Side-chain changes in a nanobody directed at a RimP domain protein

A histidine, able both to pack through its ring and to form hydrogen bonds, sits on a helix near the N terminus of the target, the ribosome maturation factor RimP C-terminal domain-containing protein of Aneurinibacillus migulanus. The binder is a 124-residue nanobody (VHH).

Target sequence: MGFKKAHMNRMSSVFQSHIGKNVKIKTKDRKIHEGYIEKIDNENVYVAVPRTKKAEKKIKTNGNRFRRRHFTSTVVPLTSIGAFWLD

Starting binder: QVQLQESGGGLVQAGGSLRLSCAASEHSSRIHVMGWFRQAPGKEREFVAAILWDDGSTYYADSVKGRFTISRDNAKRTQYLQMSSLKPEDTAVYYCAASRAVFDPSASEEYDYWGQGTQVTVSS

Predicted starting complex, target first:
Amino acid sequence: MGFKKAHMNRMSSVFQSHIGKNVKIKTKDRKIHEGYIEKIDNENVYVAVPRTKKAEKKIKTNGNRFRRRHFTSTVVPLTSIGAFWLD
Amino acid sequence: QVQLQESGGGLVQAGGSLRLSCAASEHSSRIHVMGWFRQAPGKEREFVAAILWDDGSTYYADSVKGRFTISRDNAKRTQYLQMSSLKPEDTAVYYCAASRAVFDPSASEEYDYWGQGTQVTVSS
Repeated sequence: MGFKKAHMNRMSSVFQSHIGKNVKIKTKDRKIHEGYIEKIDNENVYVAVPRTKKAEKKIKTNGNRFRRRHFTSTVVPLTSIGAFWLD
Repeated sequence: QVQLQESGGGLVQAGGSLRLSCAASEHSSRIHVMGWFRQAPGKEREFVAAILWDDGSTYYADSVKGRFTISRDNAKRTQYLQMSSLKPEDTAVYYCAASRAVFDPSASEEYDYWGQGTQVTVSS
């Protein structure tokens, strides 16, 4: 079953091309993470979760799009991801 | 709600070929993956093949690689499974499946929509 690694690589590529976009991630243990794709490395995707509705509306006006004051950064291991949806 | 309709099953001799079709309803614009699973009597449902709707990337179970080819027709919202060099062990009910998510295509639990199945019987 070698396509598991191909799927992992495709998932990474999709996240990389959608930095800054909305994502909903369901992990294999059924936890849900919703937010914006902040960045990705070889092991994790980093999801910026707005603390409030105002923070969500301010995302495009800041030079640092995901300031700590307005967003919580959630680290989601790529291997833990069961499924994800993009907007 | 997406509705899936399989067709093309039947009886075929070993070594023969068969093409399955699966059409998705008009409101399936958010489908990102379509796939095929099969279930023989007394066995667990198993992954056969899948195709990503956007870029056409394909995935195959090891047991069917080189013999089965999955393809799509975006205009008709239809996927096809071309089965060649059929063996008696390919006998099963074949199910079309689809999902709006991106996930490991072999993970049957992540598919949202399922067809009712079409019987494929391969005789010796």

All structures and binding outcomes here are computed predictions, not measurements. Numbering runs sequentially along each chain and follows no antibody scheme. Each variant is made from, and compared with, the parent, meaning the best design so far.

Bearing the F103W change in CDR3, the binder is predicted to bind the target less strongly. Neither the starting design nor this variant can be placed reliably on the target, so contacts cannot explain the cost of the larger ring.

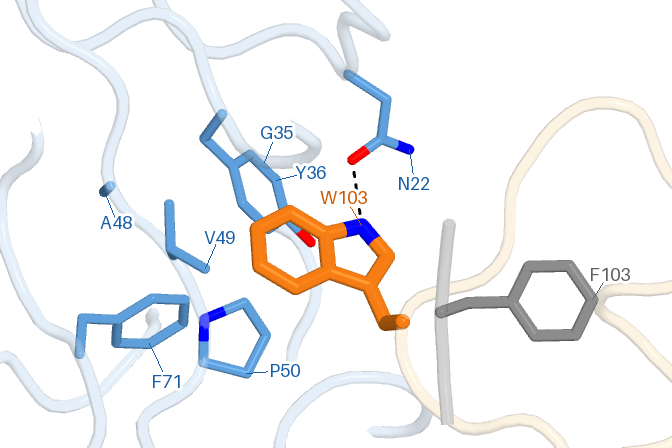
F103W with the old binder laid onto the new pose, showing the old side chain in gray, the new one in orange, and target residues including Tyr36, Pro50 and Phe71 in blue. In every panel, a dashed line is a polar contact in that particular model; the text follows the consensus of the predictions, so the two can differ.

The V102L variant's modelled binding parallels that of the parent. Leucine lengthens this CDR3 side chain while keeping it aliphatic, but the binding geometry remains uncertain, and valine is retained.

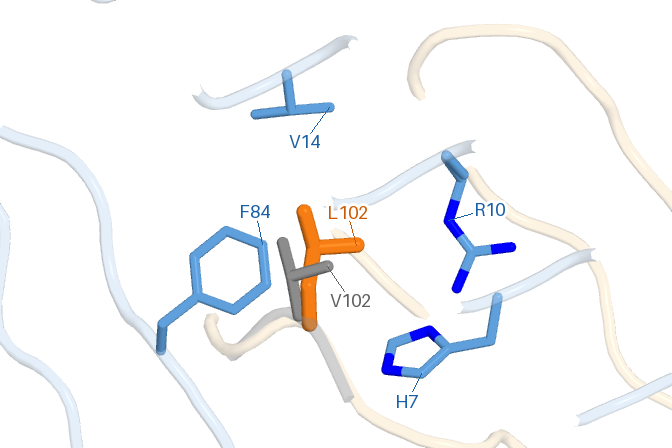
V102L with target His7, Arg10, Val14 and Phe84.

After D104Y, also in CDR3, the binder is expected to gain affinity over the parent. A defined complex now emerges, with Tyr104 resting against target His7. The long aromatic side chain plausibly reaches a surface that the short aspartate cannot. This variant becomes the parent.

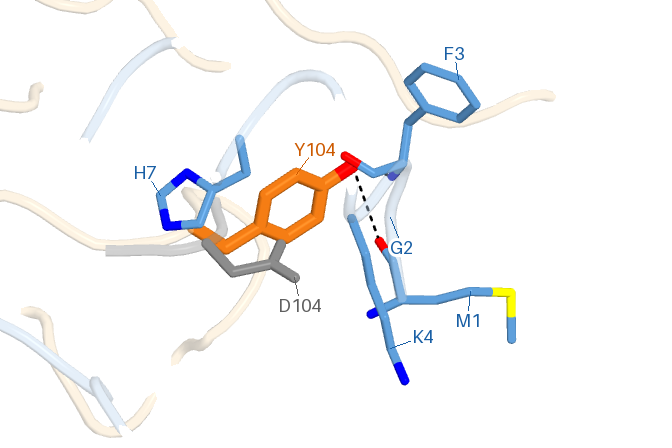
D104Y with target Met1, Gly2, Phe3, Lys4 and His7.

With F103Y, predicted binding gets much worse. The parent's Phe103 lies against Ala83 on a target strand, whereas the variant has no dependable placement. Tyrosine adds only a hydroxyl, suggesting that this spot tolerates extra bulk or polarity poorly.

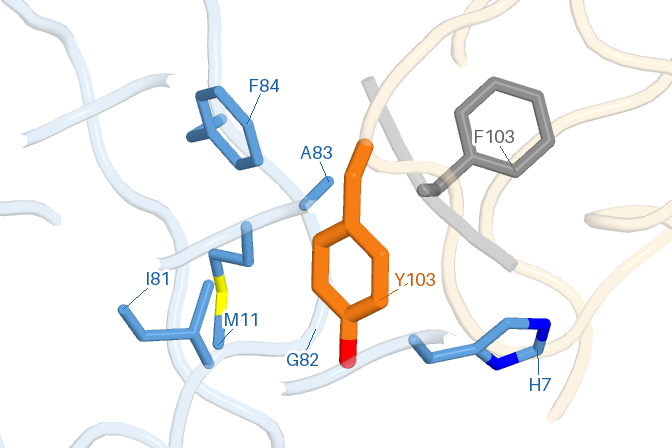
F103Y with target His7, Met11 and Ile81 through Phe84.

When Y104N is included, the binder is predicted to underperform the parent by a wide margin. The ring that met target His7 is gone, and the complex is again ill defined. Asparagine is about the size of the original aspartate but neutral, so removal of charge alone probably does not account for the benefit of tyrosine.

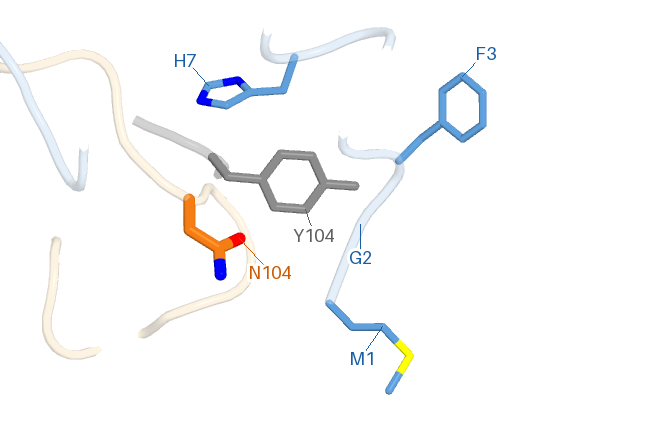
Y104N, laid onto the earlier design's pose, with target Met1, Gly2, Phe3 and His7.

The modelled complex with the binder bearing L52M is likely about as tight as the parent's. Leucine and methionine at this CDR2 position both lean on Arg10 of the target helix, which seems to accept either nonpolar partner. Leucine stays.

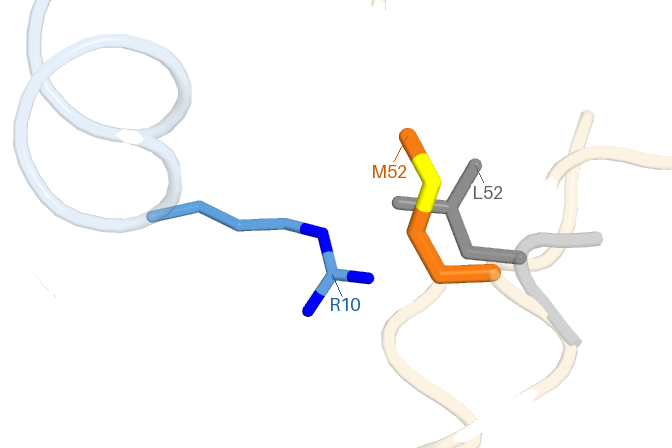
L52M with target Arg10.

Bearing S106W in CDR3, the binder is predicted to bind far less strongly. The parent's Ser106 makes no consistent contact with the target, yet tryptophan here leaves the whole binding mode uncertain. No lost serine contact explains this, though the indole may crowd the interface or distort the loop.

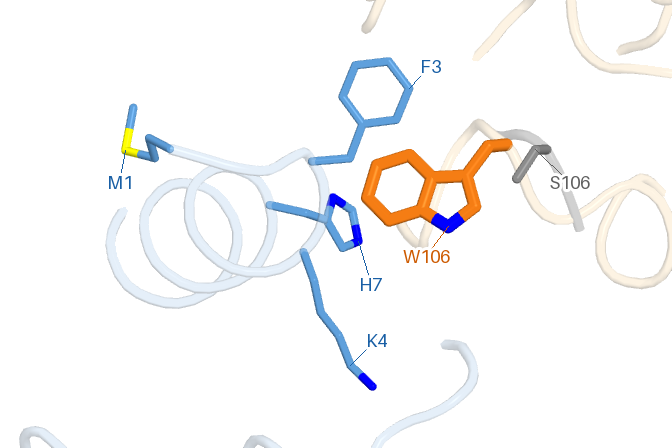
S106W with target Met1, Phe3, Lys4 and His7.

The R30Y variant's computed binding falls short of the parent's. Arg30, in CDR1, only grazes the target's C-terminal Asp87, and the tyrosine variant cannot be positioned with confidence. Even at a loose contact, a positive charge near this acidic end may be useful.

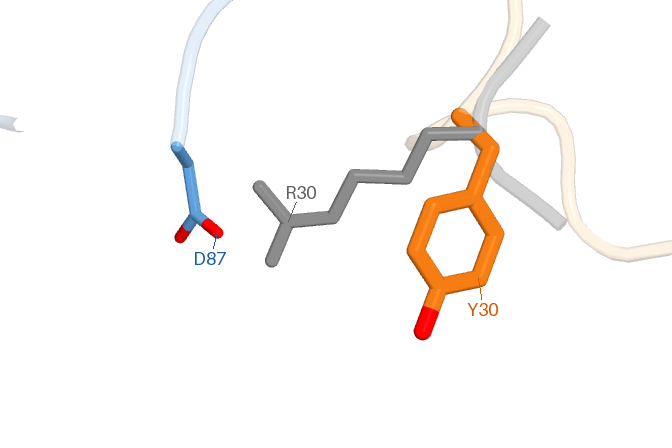
R30Y with target Asp87.

After Y104E, the binder shows a predicted gain in affinity. Glu104 keeps the packing against target His7 and extends it to Phe3, while binder Ser106 also settles against Phe3. An aromatic ring thus appears dispensable, and what glutamate shares with tyrosine is a longer reach than aspartate or asparagine. The change is carried forward.

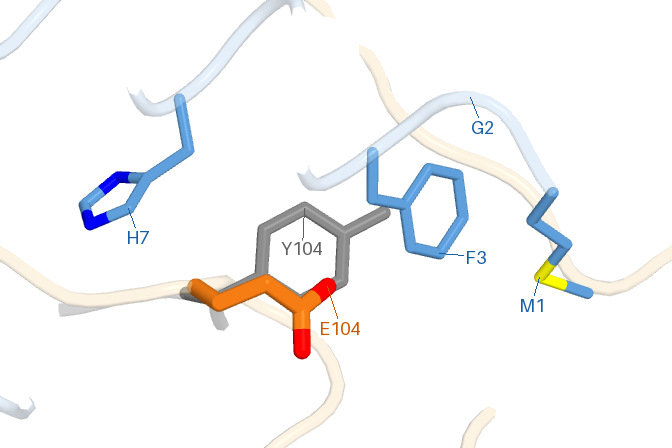
Y104E with target Met1, Gly2, Phe3 and His7.

With V102G, modelled binding becomes far worse. The parent's Val102 forms a backbone-to-backbone hydrogen bond with target Phe84 and packs against that residue, but the variant has no reliable orientation. Glycine removes the side chain and frees the backbone, and either effect could unsettle pairing with the target strand.

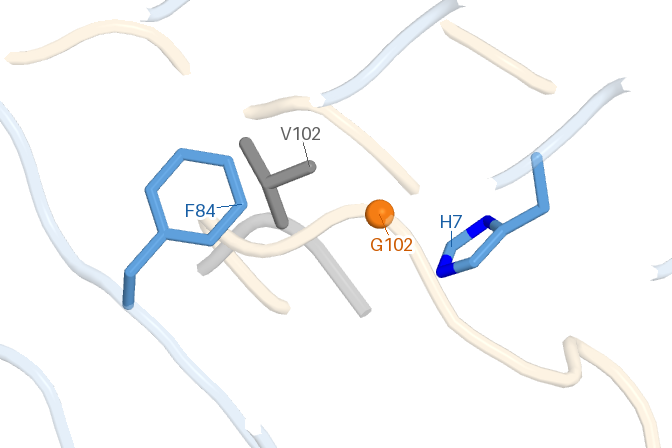
V102G with target His7 and Phe84.

With R30Y included, now alongside Glu104, the binder is expected to underperform the parent. Here Arg30 forms a salt bridge with target Asp87, whereas Tyr30 finds no lasting contact. This supports the inference that positive charge matters at this position.

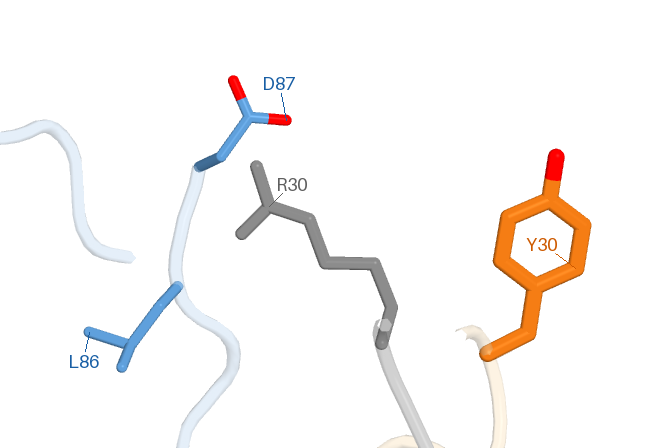
R30Y with target Leu86 and Asp87.

The complex formed by the binder bearing R100V is predicted to be much looser. Arg100, in CDR3, makes only glancing contact with target Trp85, yet the small, nonpolar valine leaves the complex poorly defined. So light a contact does not explain so large a loss.

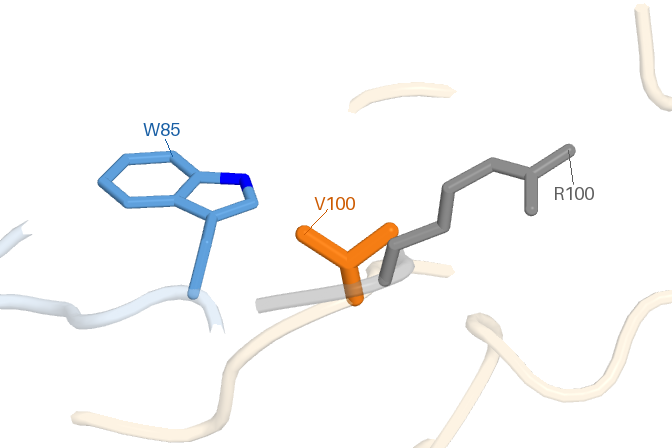
R100V, laid onto the earlier design's pose, with target Trp85.

Bearing R100W, the binder is computed to bind much less strongly. The marginal contact with target Trp85 again gives way to an uncertain placement. Since neither a small nor a large hydrophobic residue substitutes, arginine may contribute through its charge or by supporting the loop's shape.

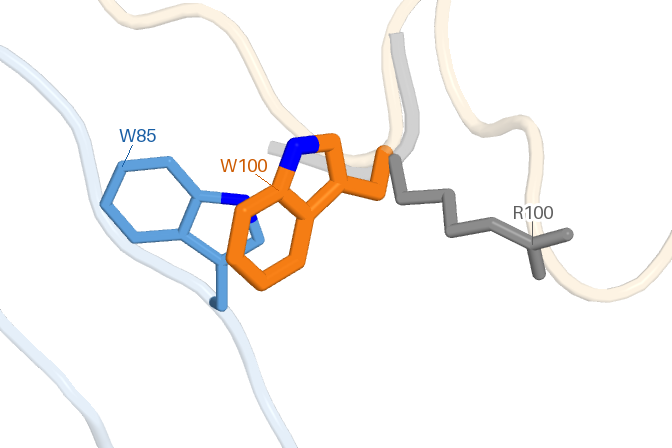
R100W, laid onto the earlier design's pose, with target Trp85.

The F103I variant's predicted binding surpasses the parent's. Ile103 preserves the packing against target Ala83 and adds a hydrogen bond from its backbone to His7, while binder Glu110 comes to rest on target Gly82. Taken with the tryptophan and tyrosine results, this suggests that a compact nonpolar side chain lets CDR3 seat more closely. This variant becomes the parent.

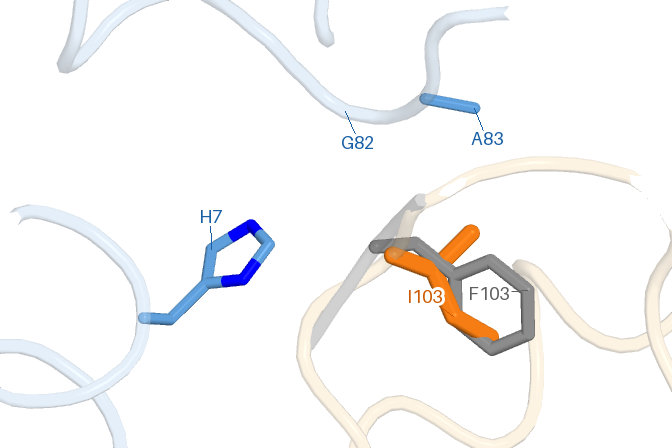
F103I with target His7, Gly82 and Ala83.

After V102G in this new parent, the binder is expected to suffer a large loss in affinity. Gly102 keeps the backbone hydrogen bond with target Phe84 but loses the packing, and a new salt bridge from binder Asp54 to target Arg10 does not compensate. The valine side chain therefore seems to matter in its own right.

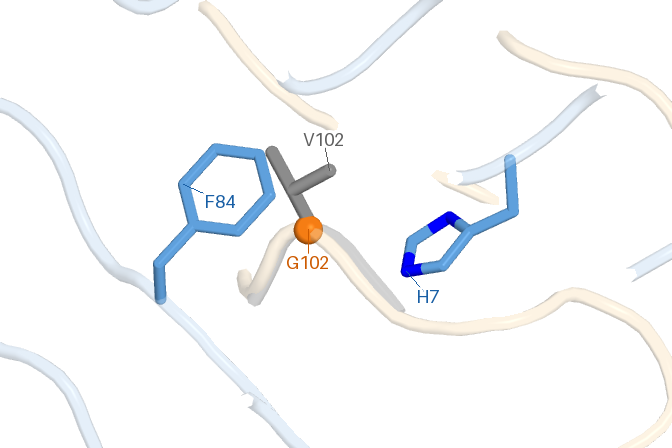
V102G with target His7 and Phe84.

With E104V, predicted binding gets far worse. The parent's Glu104 packs against target His7 and hydrogen-bonds to it through the backbone, whereas Val104 has no persistent contact. Binder Ile103 gives up its own hydrogen bond to His7, and binder Ser106 and Glu110 lose their packing against target Phe3 and Gly82, respectively. New packing, of binder Val102 against target Leu86 and of Ile103 against target His7 and Met11, does not make up the difference. The short, branched valine appears to shift the loop.

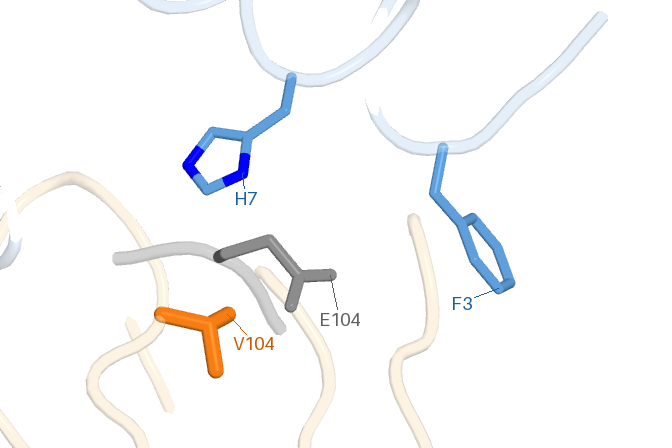
E104V with target Phe3 and His7.

When E104T is included, the binder is predicted to fall far behind the parent. Thr104 only brushes target His7 and Gly82, without glutamate's packing or backbone hydrogen bond, although binder Asp54 gains a salt bridge with target Arg10. Threonine resembles valine in shape, so polarity seems no substitute for length.

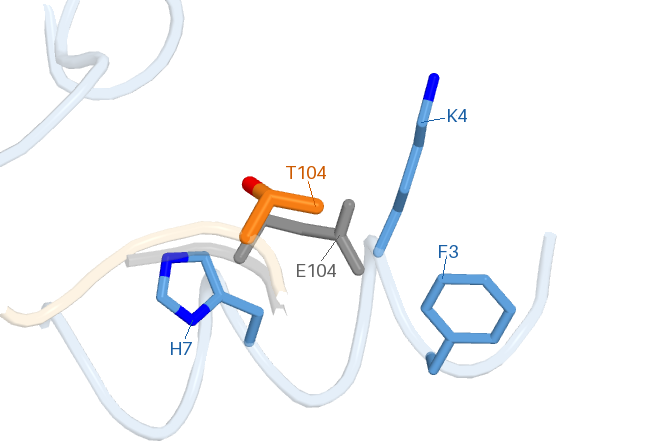
E104T with target Phe3, Lys4 and His7.

The best design overall carries F103I/D104E relative to the start, with Glu104 reached by way of tyrosine. It is predicted to bind far better than the starting design, and its interface is modelled with moderate confidence.

Final binder: QVQLQESGGGLVQAGGSLRLSCAASEHSSRIHVMGWFRQAPGKEREFVAAILWDDGSTYYADSVKGRFTISRDNAKRTQYLQMSSLKPEDTAVYYCAASRAVIEPSASEEYDYWGQGTQVTVSS

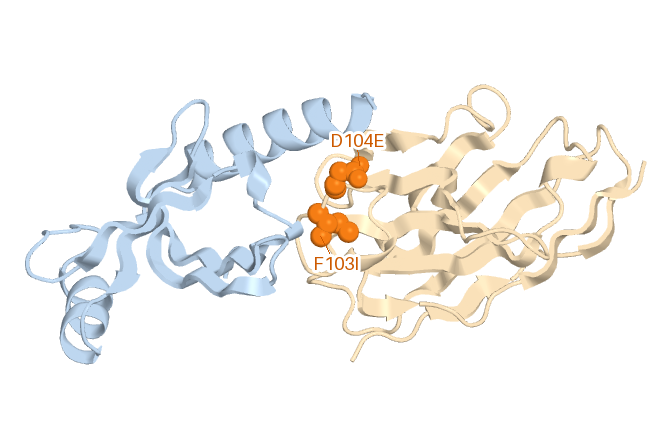
The whole final complex, with the target in pale blue, the binder in pale orange and the F103I/D104E side chains as orange spheres.

The predictions favor a binder whose CDR3 spans the target helix at Phe3 and His7 and the strand from Gly82 to Trp85. Binder positions 102 to 104 carry the core. Position 102 calls for an aliphatic side chain such as valine against target Phe84, position 103 for a compact hydrophobic one against Ala83, and position 104 for one long enough to reach His7, with glutamate the best tried. All three also form hydrogen bonds through their backbones.

Around this core, the predictions favor keeping binder Arg30 near target Asp87, Arg100 despite its slight contact, and the small Ser106 beside target Phe3. Leucine and methionine serve about equally at binder position 52, against target Arg10. Further contacts, untested by any change, join binder Phe47 and Tyr59 to target Phe3, binder Ala101 to target Trp85, and binder Glu110 to target Gly82 and, by a salt bridge, Lys26. The binder residues to avoid are glycine at 102, tyrosine or tryptophan at 103, short side chains at 104, tryptophan at 106, tyrosine at 30, and valine or tryptophan at 100.